# Tuning a nanobody's interface, mutation by mutation

Target, a dinitrogenase iron-molybdenum cofactor biosynthesis domain-containing protein from Syntrophomonadaceae: MSKKIAVCSADSTPSSPVEGRFGRCKCFMLWDPETKQYEPLANTGPEAEHGAGTGAVQALIRNNVGMVISQRVGPKAYAALEVAGIKVFAGAGGKTVEEARQSYEAGELHELLTPNA

Starting nanobody: QVQLQESGGGLVQPGGSLRLSCAASGFTLSTFNMYWVRQAPEKGLEWVSTIRADGGTTYYKDSVKGRFTVSRDNAKNTLYLQMNSLKPEDAAQYYCAAVRRRGYGRIYYRGQGTQVTVSS

Folding the sequences together gives this model.
């Protein structure tokens, strides 16, 4: 089963702007490469108000996410993503969710190999 | 043979302490980012703490900061987690994990775990 692509999003549509800071991500737009559809995943779990985004990582794991598109990821969130096997890609600043996903599939984004916030 | 072996778990009362060890063989622990993660029943793996290969910087989940200390002994090729002021919510199977880059991919090792039980 192919892993989903999560895009940090300011809103809940594919035309929403990318949220560049993982810790501020209120919504993940999940792209399923098998169905070619988006599903919004609200980032409103019990840990959402504490920052760091570690509760968000649990939700991503449950939804079979293999990678996240964002721009800046703090060390705690990055550690949680890394140990979960979820890759982080950046380079989609100023793009919509749809454009960011297309850029990822076109090989135009770069993987973050360390935390950068 | 690559192996991570956790030990030091057990039963402790609330407020008690345990020290977990994770002995690495088949690779040099200090060249990997090392992690403690835990899993309670019906929950996914939860990140607890990190000690990074570069510079040894440590990070902690907020709920354990100030109570847990991660460390390593490079001569013994062993990772430790000192857990103080243990709470019932800390009860879980604890695993150590090791991650390092290899080209465009990553090397990922994880041990079998050691059980921590906190009950009065």
């Amino acid at each position: 089963m192919s892993k989903k692509i999560a895009v940090c999003s300011a809103d809940s549509t594919p035309s929403s702007p990318v949220e560049g800071r993982f810790g501020r991500c209120k919504c993940f737009m999940l792209w399923d490469p098998e169905t070619k559809q988006y599903e919004p995943l609200a980032n409103t779990g019990p840990e959402a108000e504490h920052g760091a985004g570690t509760g968000a990582v649990q939700a991503l794991i449950r939804n079979n996410v293999g990678m996240v598109i964002s721009q800046r990821v703090g060390p705690k969130a990055y550690a949680a993503l890394e140990v979960a096997g979820i890759k982080v890609f950046a380079g989609a600043g100023g793009k919509t969710v749809e454009e960011a996903r297309q850029s990822y599939e076109a090989g135009e984004l770069h993987e973050l190999l360390t935390p950068n916030a | 043979q690559v192996q991570l072996q956790e030990s030091g778990g057990g039963l402790v009362q609330p407020g008690g302490s345990l020290r977990l060890s994770c002995a690495a063989s088949g690779f040099t622990l200090s060249t990997f980012n090392m992690y403690w993660v835990r899993q309670a029943p019906e929950k996914g793996l939860e990140w607890v703490s990190t000690i990074r290969a570069d510079g040894g910087t440590t990070y902690y989940k907020d709920s354990v900061k100030g109570r847990f200390t991660v460390s390593r002994d490079n001569a013994k090729n062993t990772l430790y987690l000192q857990m103080n002021s243990l709470k019932p919510e800390d009860a879980a199977q604890y695993y150590c994990a090791a991650v390092r880059r290899r080209g465009y991919g990553r090397i990922y090792y994880r041990g079998q775990g050691t059980q921590v039980t906190v009950s009065s």

The target site centres on helical residues from Pro75 to Val83, beside a loop carrying Glu111, Leu113, Thr114 and Pro115. All structures and outcomes here are computed predictions, not measurements.

Each step mutates the baseline, the best design so far. Mutated residues belong to the binder, and the partners they touch belong to the target. Numbering runs sequentially along each chain, not by an antibody scheme.

## 1. Positions 59 and 99

Tyr59 rests against target Pro75, and Val99 against Glu82. Does isoleucine in place of Tyr59, with asparagine in place of Val99, give better predicted affinity than the baseline has?

Prediction: No, far poorer affinity. No reliable binding pose emerges, perhaps because both packing contacts are disturbed.

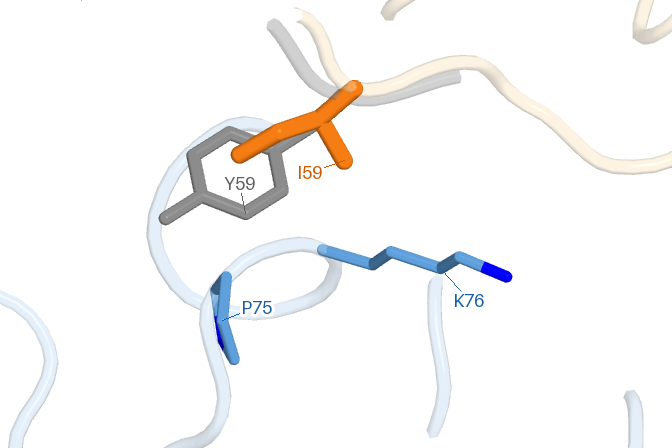
Isoleucine (orange) in place of Tyr59 (gray), near target Pro75 and Lys76 (blue). In every panel, a dashed line is a polar contact in that particular model; the description keeps to bonds found in a majority of the models.

## 2. Positions 50 and 108

Thr50 grazes target Ala79, and Tyr108 hydrogen-bonds to Val83's backbone. Can you say whether leucine in place of Thr50, with histidine in place of Tyr108, raises predicted binding?

Prediction: It doesn't; it lowers it sharply. The complex is uncertain, and either mutation could be responsible.

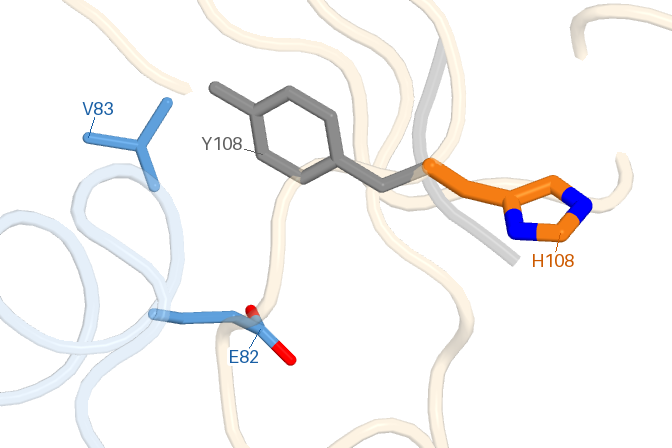
Histidine in place of Tyr108, overlaid on the baseline pose near target Glu82 and Val83.

## 3. Positions 33 and 104

Asn33 brushes target Glu82, while Tyr104 has no consistent partner. Would lysine in place of Asn33, with serine in place of Tyr104, be a step backward?

Prediction: No, a step forward, and the new baseline. Lys33 forms a salt bridge with Glu82, and Ser104 skims Leu113. The charge pairing plausibly outweighs the loss of binder Tyr108's hydrogen bond.

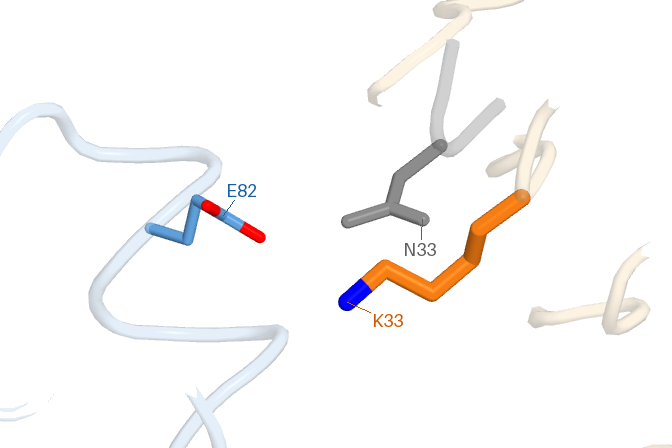
Lysine in place of Asn33, near target Glu82.

## 4. Positions 99 and 108

Val99 lies against target Glu82, and Tyr108 now only grazes Glu82 and Val83. Would ordering lysine in place of Val99, with isoleucine in place of Tyr108, give you a better binder?

Prediction: No, a much worse binder, with no dependable pose. Lysine may be too long for valine's space, despite the nearby acid.

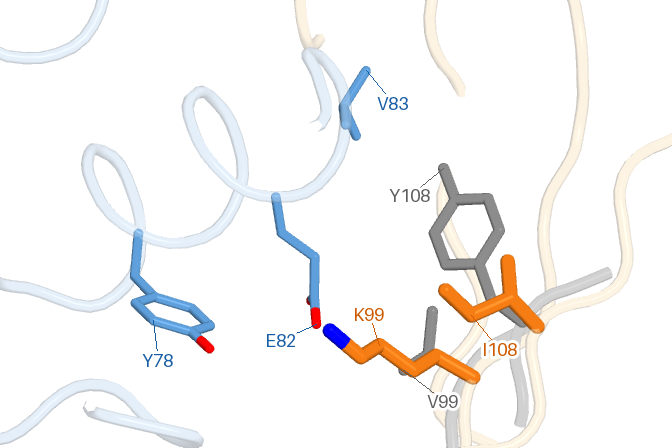
Binder mutations to Lys99 and Ile108, overlaid on the baseline pose near target Glu82 and Val83.

## 5. Positions 50, 59, 101 and 106

Thr50 grazes target Ala79, Tyr59 meets Pro75, and Arg101 brushes Leu113 and Thr114. Arg106 hydrogen-bonds to Tyr78 and salt-bridges Glu82 and Glu111. Do isoleucine, asparagine, tryptophan and serine in place of Thr50, Tyr59, Arg101 and Arg106, respectively, improve predicted affinity?

Prediction: No, far poorer affinity. Without a trustworthy pose, the cause stays unclear.

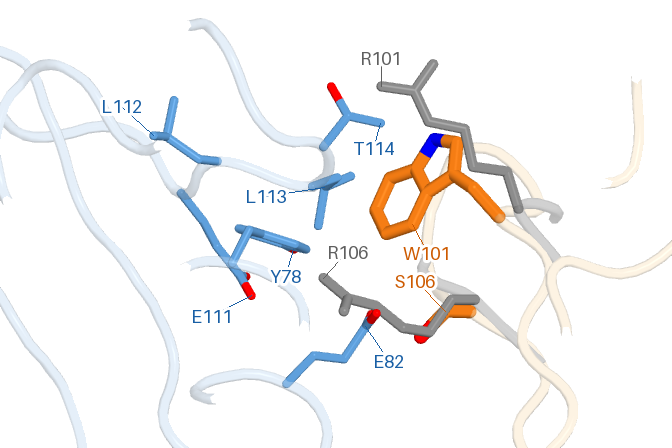
Binder mutations to Trp101 and Ser106, overlaid on the baseline pose near target Glu82, Glu111 and Leu113.

## 6. Positions 106 and 108

Arg106 engages target Tyr78, Glu82 and Glu111, while Tyr108 skims Glu82 and Val83. Can you say whether asparagine in place of Arg106, with leucine in place of Tyr108, raises predicted binding?

Prediction: It does, and both mutations join the baseline. Asn106 hydrogen-bonds to Glu82 and Leu113's backbone and nestles against Leu113. Leu108 packs against Glu82 and Val83. The closer fit of these smaller side chains may repay the two lost salt bridges.

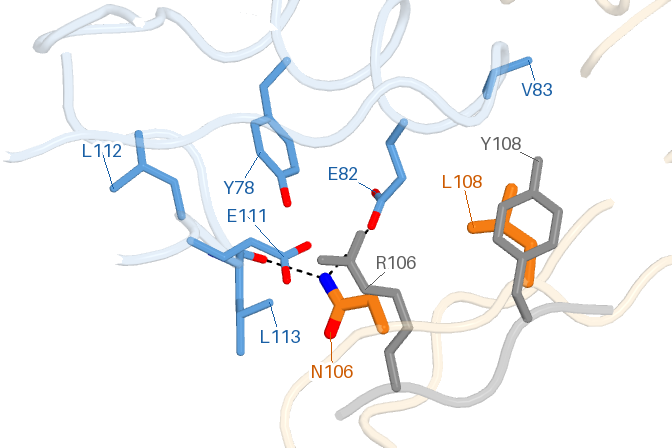
Binder mutations to Asn106 and Leu108, near target Glu82, Val83 and Leu113.

## 7. Positions 33 and 99

Lys33 salt-bridges target Glu82, and Val99 presses against it. Would asparagine in place of Lys33, with glycine in place of Val99, be a step backward?

Prediction: Yes, binding worsens greatly. No reliable pose appears, possibly because Glu82 loses both a countercharge and a packing partner.

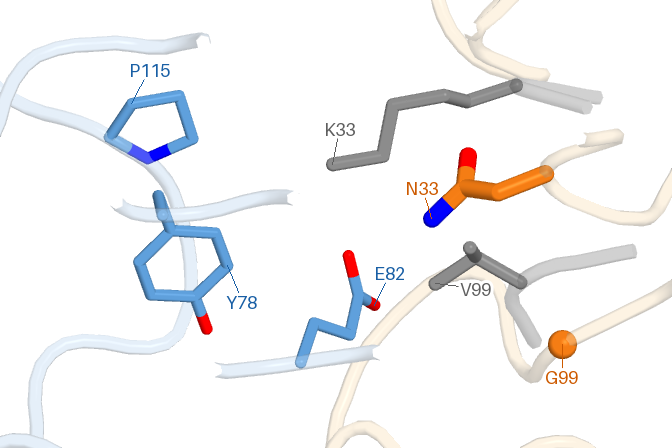
Binder mutations to Asn33 and Gly99, near target Tyr78 and Glu82.

## 8. Positions 106 and 108

Asn106 hydrogen-bonds to target Glu82 and Leu113, and Leu108 sits against Glu82 and Val83. Would ordering glutamate in place of Asn106, with tryptophan in place of Leu108, give you a better binder?

Prediction: No, a much worse binder, of uncertain placement. Glutamate may repel Glu82, and tryptophan may be too bulky.

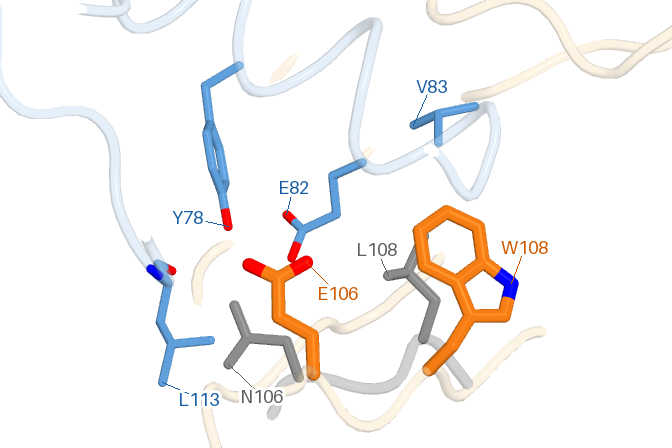
Binder mutations to Glu106 and Trp108, overlaid on the baseline pose near target Glu82, Val83 and Leu113.

## 9. Positions 33, 52, 55 and 59

Lys33 pairs with target Glu82 and Tyr59 meets Pro75; Arg52 and Gly55 lack stable partners. Do arginine, methionine, glutamate and tryptophan in place of Lys33, Arg52, Gly55 and Tyr59 improve predicted affinity?

Prediction: Yes, better affinity, and all four carry forward. Arg33 keeps the salt bridge, packs against Thr114, and hydrogen-bonds to Thr114 and Leu113's backbone. Trp59 spans Pro75 and Lys76, Met52 grazes Thr114, and Glu55 finds no steady partner. Arginine's extra hydrogen-bond donors and tryptophan's broader ring probably help, though neither is tested alone.

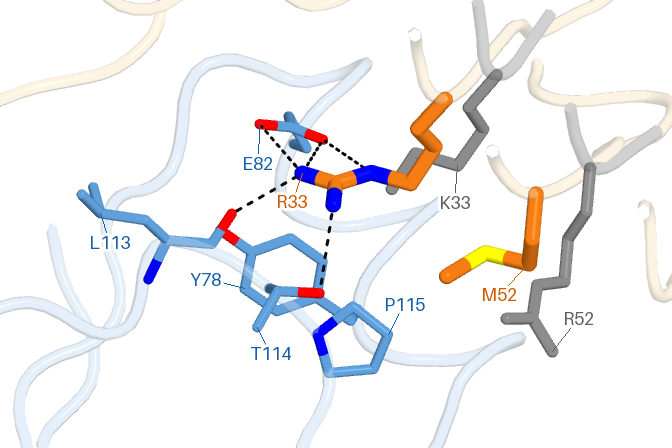
Binder mutations to Arg33 and Met52, near target Glu82, Leu113 and Thr114.

## 10. Positions 35, 99, 104 and 106

Tyr35 covers target Ala79, Glu82 and Val83, hydrogen-bonding to Glu82. Val99 meets Glu82, Ser104 skims Glu111 and Leu113, and Asn106 links Glu82 and Leu113. Can you say whether asparagine, leucine, asparagine and isoleucine in place of Tyr35, Val99, Ser104 and Asn106 raise predicted binding?

Prediction: They don't; they lower it steeply, leaving no credible pose. Disrupted hydrogen bonding around Glu82 may contribute.

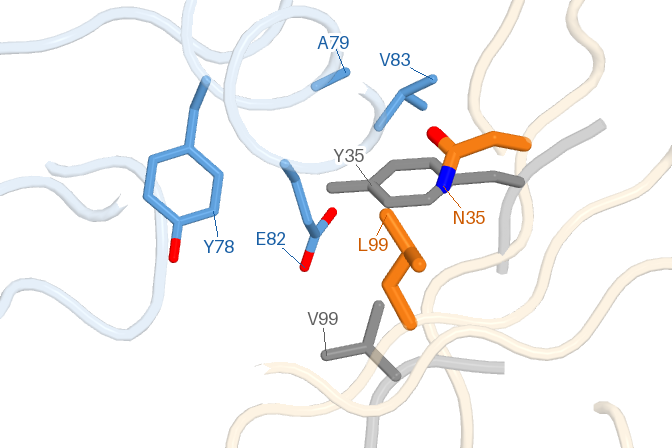
Binder mutations to Asn35 and Leu99, near target Ala79, Glu82 and Val83.

## 11. Positions 29 and 33

Leu29 has no lasting target contact, while Arg33 holds Glu82, Leu113 and Thr114. Would isoleucine in place of Leu29, with asparagine in place of Arg33, be a step backward?

Prediction: Yes, binding worsens greatly. Asn33 makes only a hydrogen bond to Glu82. The pose shifts, and binder Tyr35, Val37 and Trp47 lose their packing against target Val83. Losing arginine's charge and reach is the likelier cause.

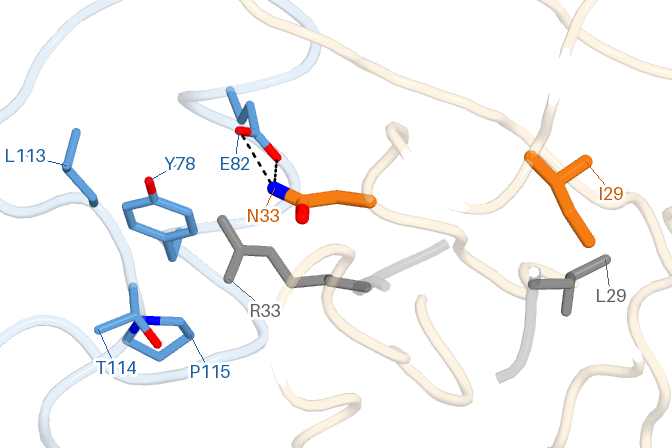
Binder mutations to Asn33 and Ile29, with target Glu82, Leu113 and Thr114.

## 12. Positions 33, 50, 52 and 99

Arg33 links target Glu82 to the loop, Thr50 grazes Ala79, Met52 brushes Thr114, and Val99 meets Glu82. Would ordering threonine, leucine, tyrosine and lysine in place of Arg33, Thr50, Met52 and Val99 give you a better binder?

Prediction: No, a far worse binder, without a dependable pose. Threonine's inability to form a salt bridge is one possible reason.

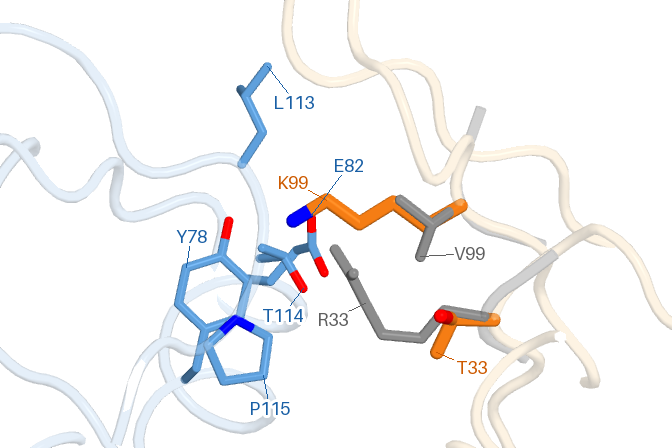
Binder mutations to Thr33 and Lys99, overlaid on the baseline pose near target Glu82 and Thr114.

## 13. Positions 33, 59, 99 and 106

Arg33, Val99 and Asn106 surround target Glu82, while Trp59 covers Pro75 and Lys76. Do asparagine, tyrosine, glycine and arginine in place of Arg33, Trp59, Val99 and Asn106 improve predicted affinity?

Prediction: No, far poorer affinity. The pose is unresolved, plausibly because three of Glu82's partners change at once.

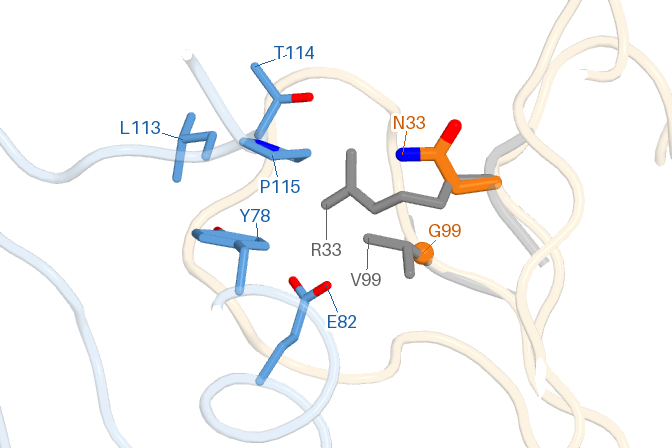
Binder mutations to Asn33 and Gly99, overlaid on the baseline pose near target Glu82 and Leu113.

## 14. Positions 52 and 108

Met52 brushes target Thr114, and Leu108 rests against Glu82 and Val83. Can you say whether aspartate in place of Met52, with valine in place of Leu108, raises predicted binding?

Prediction: It doesn't; it lowers it sharply. Asp52 still brushes Thr114, but Val108 reaches only Val83. The pose shifts, costing binder Arg33 its hydrogen bond to Thr114. Either valine's shorter reach or the new charge could be responsible.

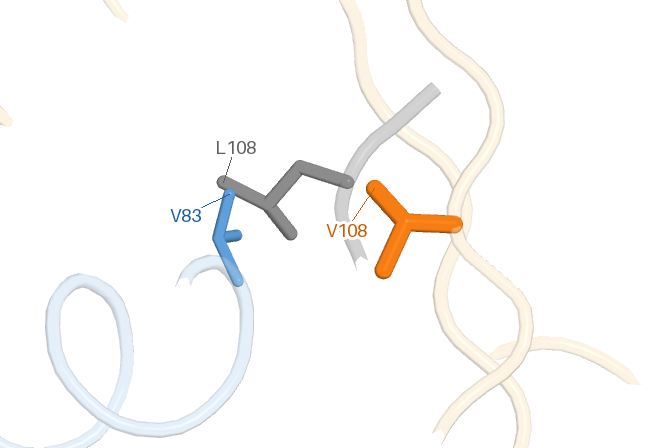
Valine in place of Leu108 near target Val83, with the baseline overlaid on the variant's pose.

## 15. Positions 59, 99, 104 and 106

Trp59 covers target Pro75 and Lys76, Val99 meets Glu82, Ser104 skims the loop, and Asn106 links Glu82 and Leu113. Would tyrosine, isoleucine, glycine and arginine in place of Trp59, Val99, Ser104 and Asn106 be a step backward?

Prediction: Yes, binding worsens greatly. Ile99 still meets Glu82, but Tyr59 covers only Pro75, Gly104 loses steady contact, and Arg106 merely grazes Glu82. Binder Arg101 gains bonds to Tyr78 and Glu82, apparently too little compensation.

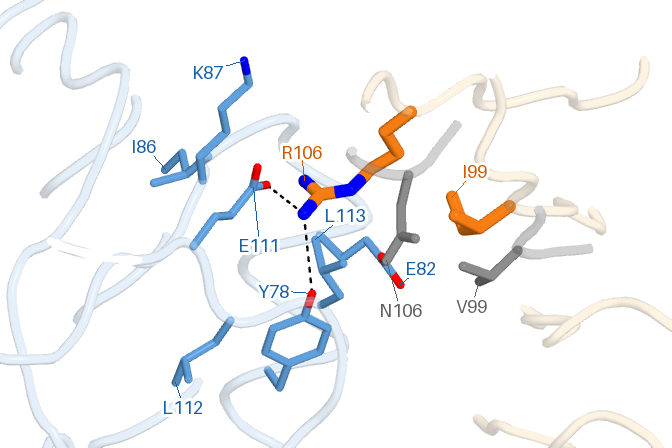
Binder mutations to Arg106 and Ile99, near target Tyr78, Glu82 and Leu113.

## 16. Positions 104 and 105

Ser104 and Gly105 lightly touch target Glu111 and Leu113. Would ordering isoleucine in place of Ser104, with glutamate in place of Gly105, give you a better binder?

Prediction: No, a much worse binder. Both new residues stay peripheral, yet binder Arg33 loses Thr114. Reduced loop flexibility or repulsion from Glu111 might explain the drop.

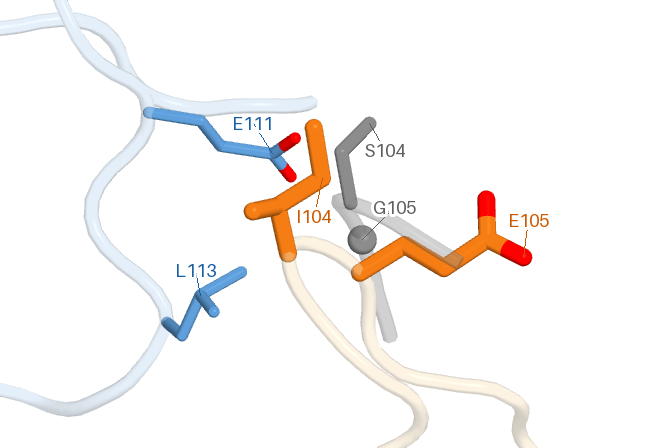
Binder mutations to Ile104 and Glu105, near target Glu111 and Leu113.

## 17. Positions 35, 104, 106 and 108

Tyr35 and Asn106 hydrogen-bond to target Glu82, Ser104 skims the loop, and Leu108 meets Glu82 and Val83. Do phenylalanine, tyrosine, tyrosine and lysine in place of Tyr35, Ser104, Asn106 and Leu108 improve predicted affinity?

Prediction: No, far poorer affinity, with no reliable pose. Removing Tyr35's hydroxyl and putting a charge beside Val83 may both hurt.

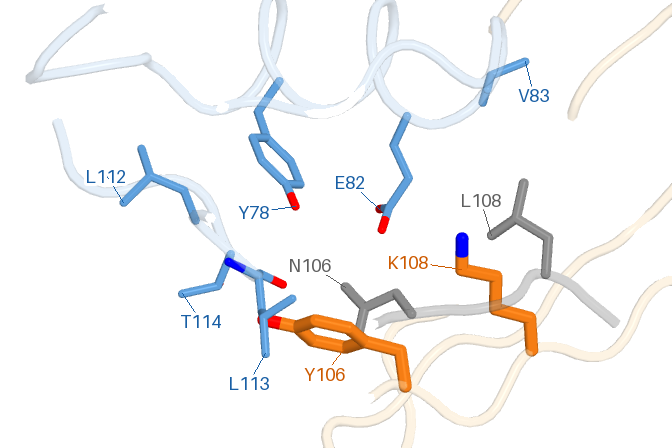
Binder mutations to Tyr106 and Lys108, overlaid on the baseline pose near target Glu82, Val83 and Leu113.

## The resulting design

The best design comes from step 9, includes steps 3 and 6, and is predicted to bind far better than the start.

Final sequence: QVQLQESGGGLVQPGGSLRLSCAASGFTLSTFRMYWVRQAPEKGLEWVSTIMADEGTTWYKDSVKGRFTVSRDNAKNTLYLQMNSLKPEDAAQYYCAAVRRRGSGNILYRGQGTQVTVSS

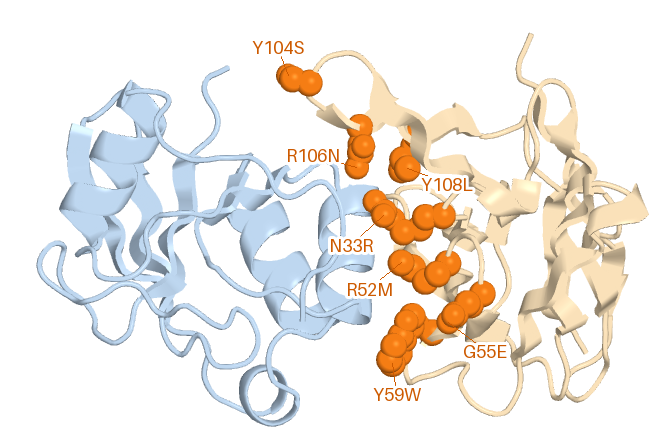
The whole complex, with target pale blue, binder pale orange and side chains that differ from the start as orange spheres.

## What this target wants

The predictions favor surrounding target Glu82 while also gripping the loop at Leu113 and Thr114. On the binder, that means a long, positive arginine at 33, a hydrogen-bonding tyrosine at 35, a compact valine at 99 and a short, neutral asparagine at 106.

They also favor hydrophobic cover for the helix: leucine at 108 against target Val83, and broad tryptophan at 59 over Pro75 and Lys76. Binder Val37, Trp47 and Asp62, never varied, add packing and a salt bridge to target Lys76.

The predictions discourage short, neutral residues at 33, replacing Tyr35 or Val99, and acids at 105 or 106, near the target's glutamates. Every step combines mutations, so these single-position preferences remain inferences.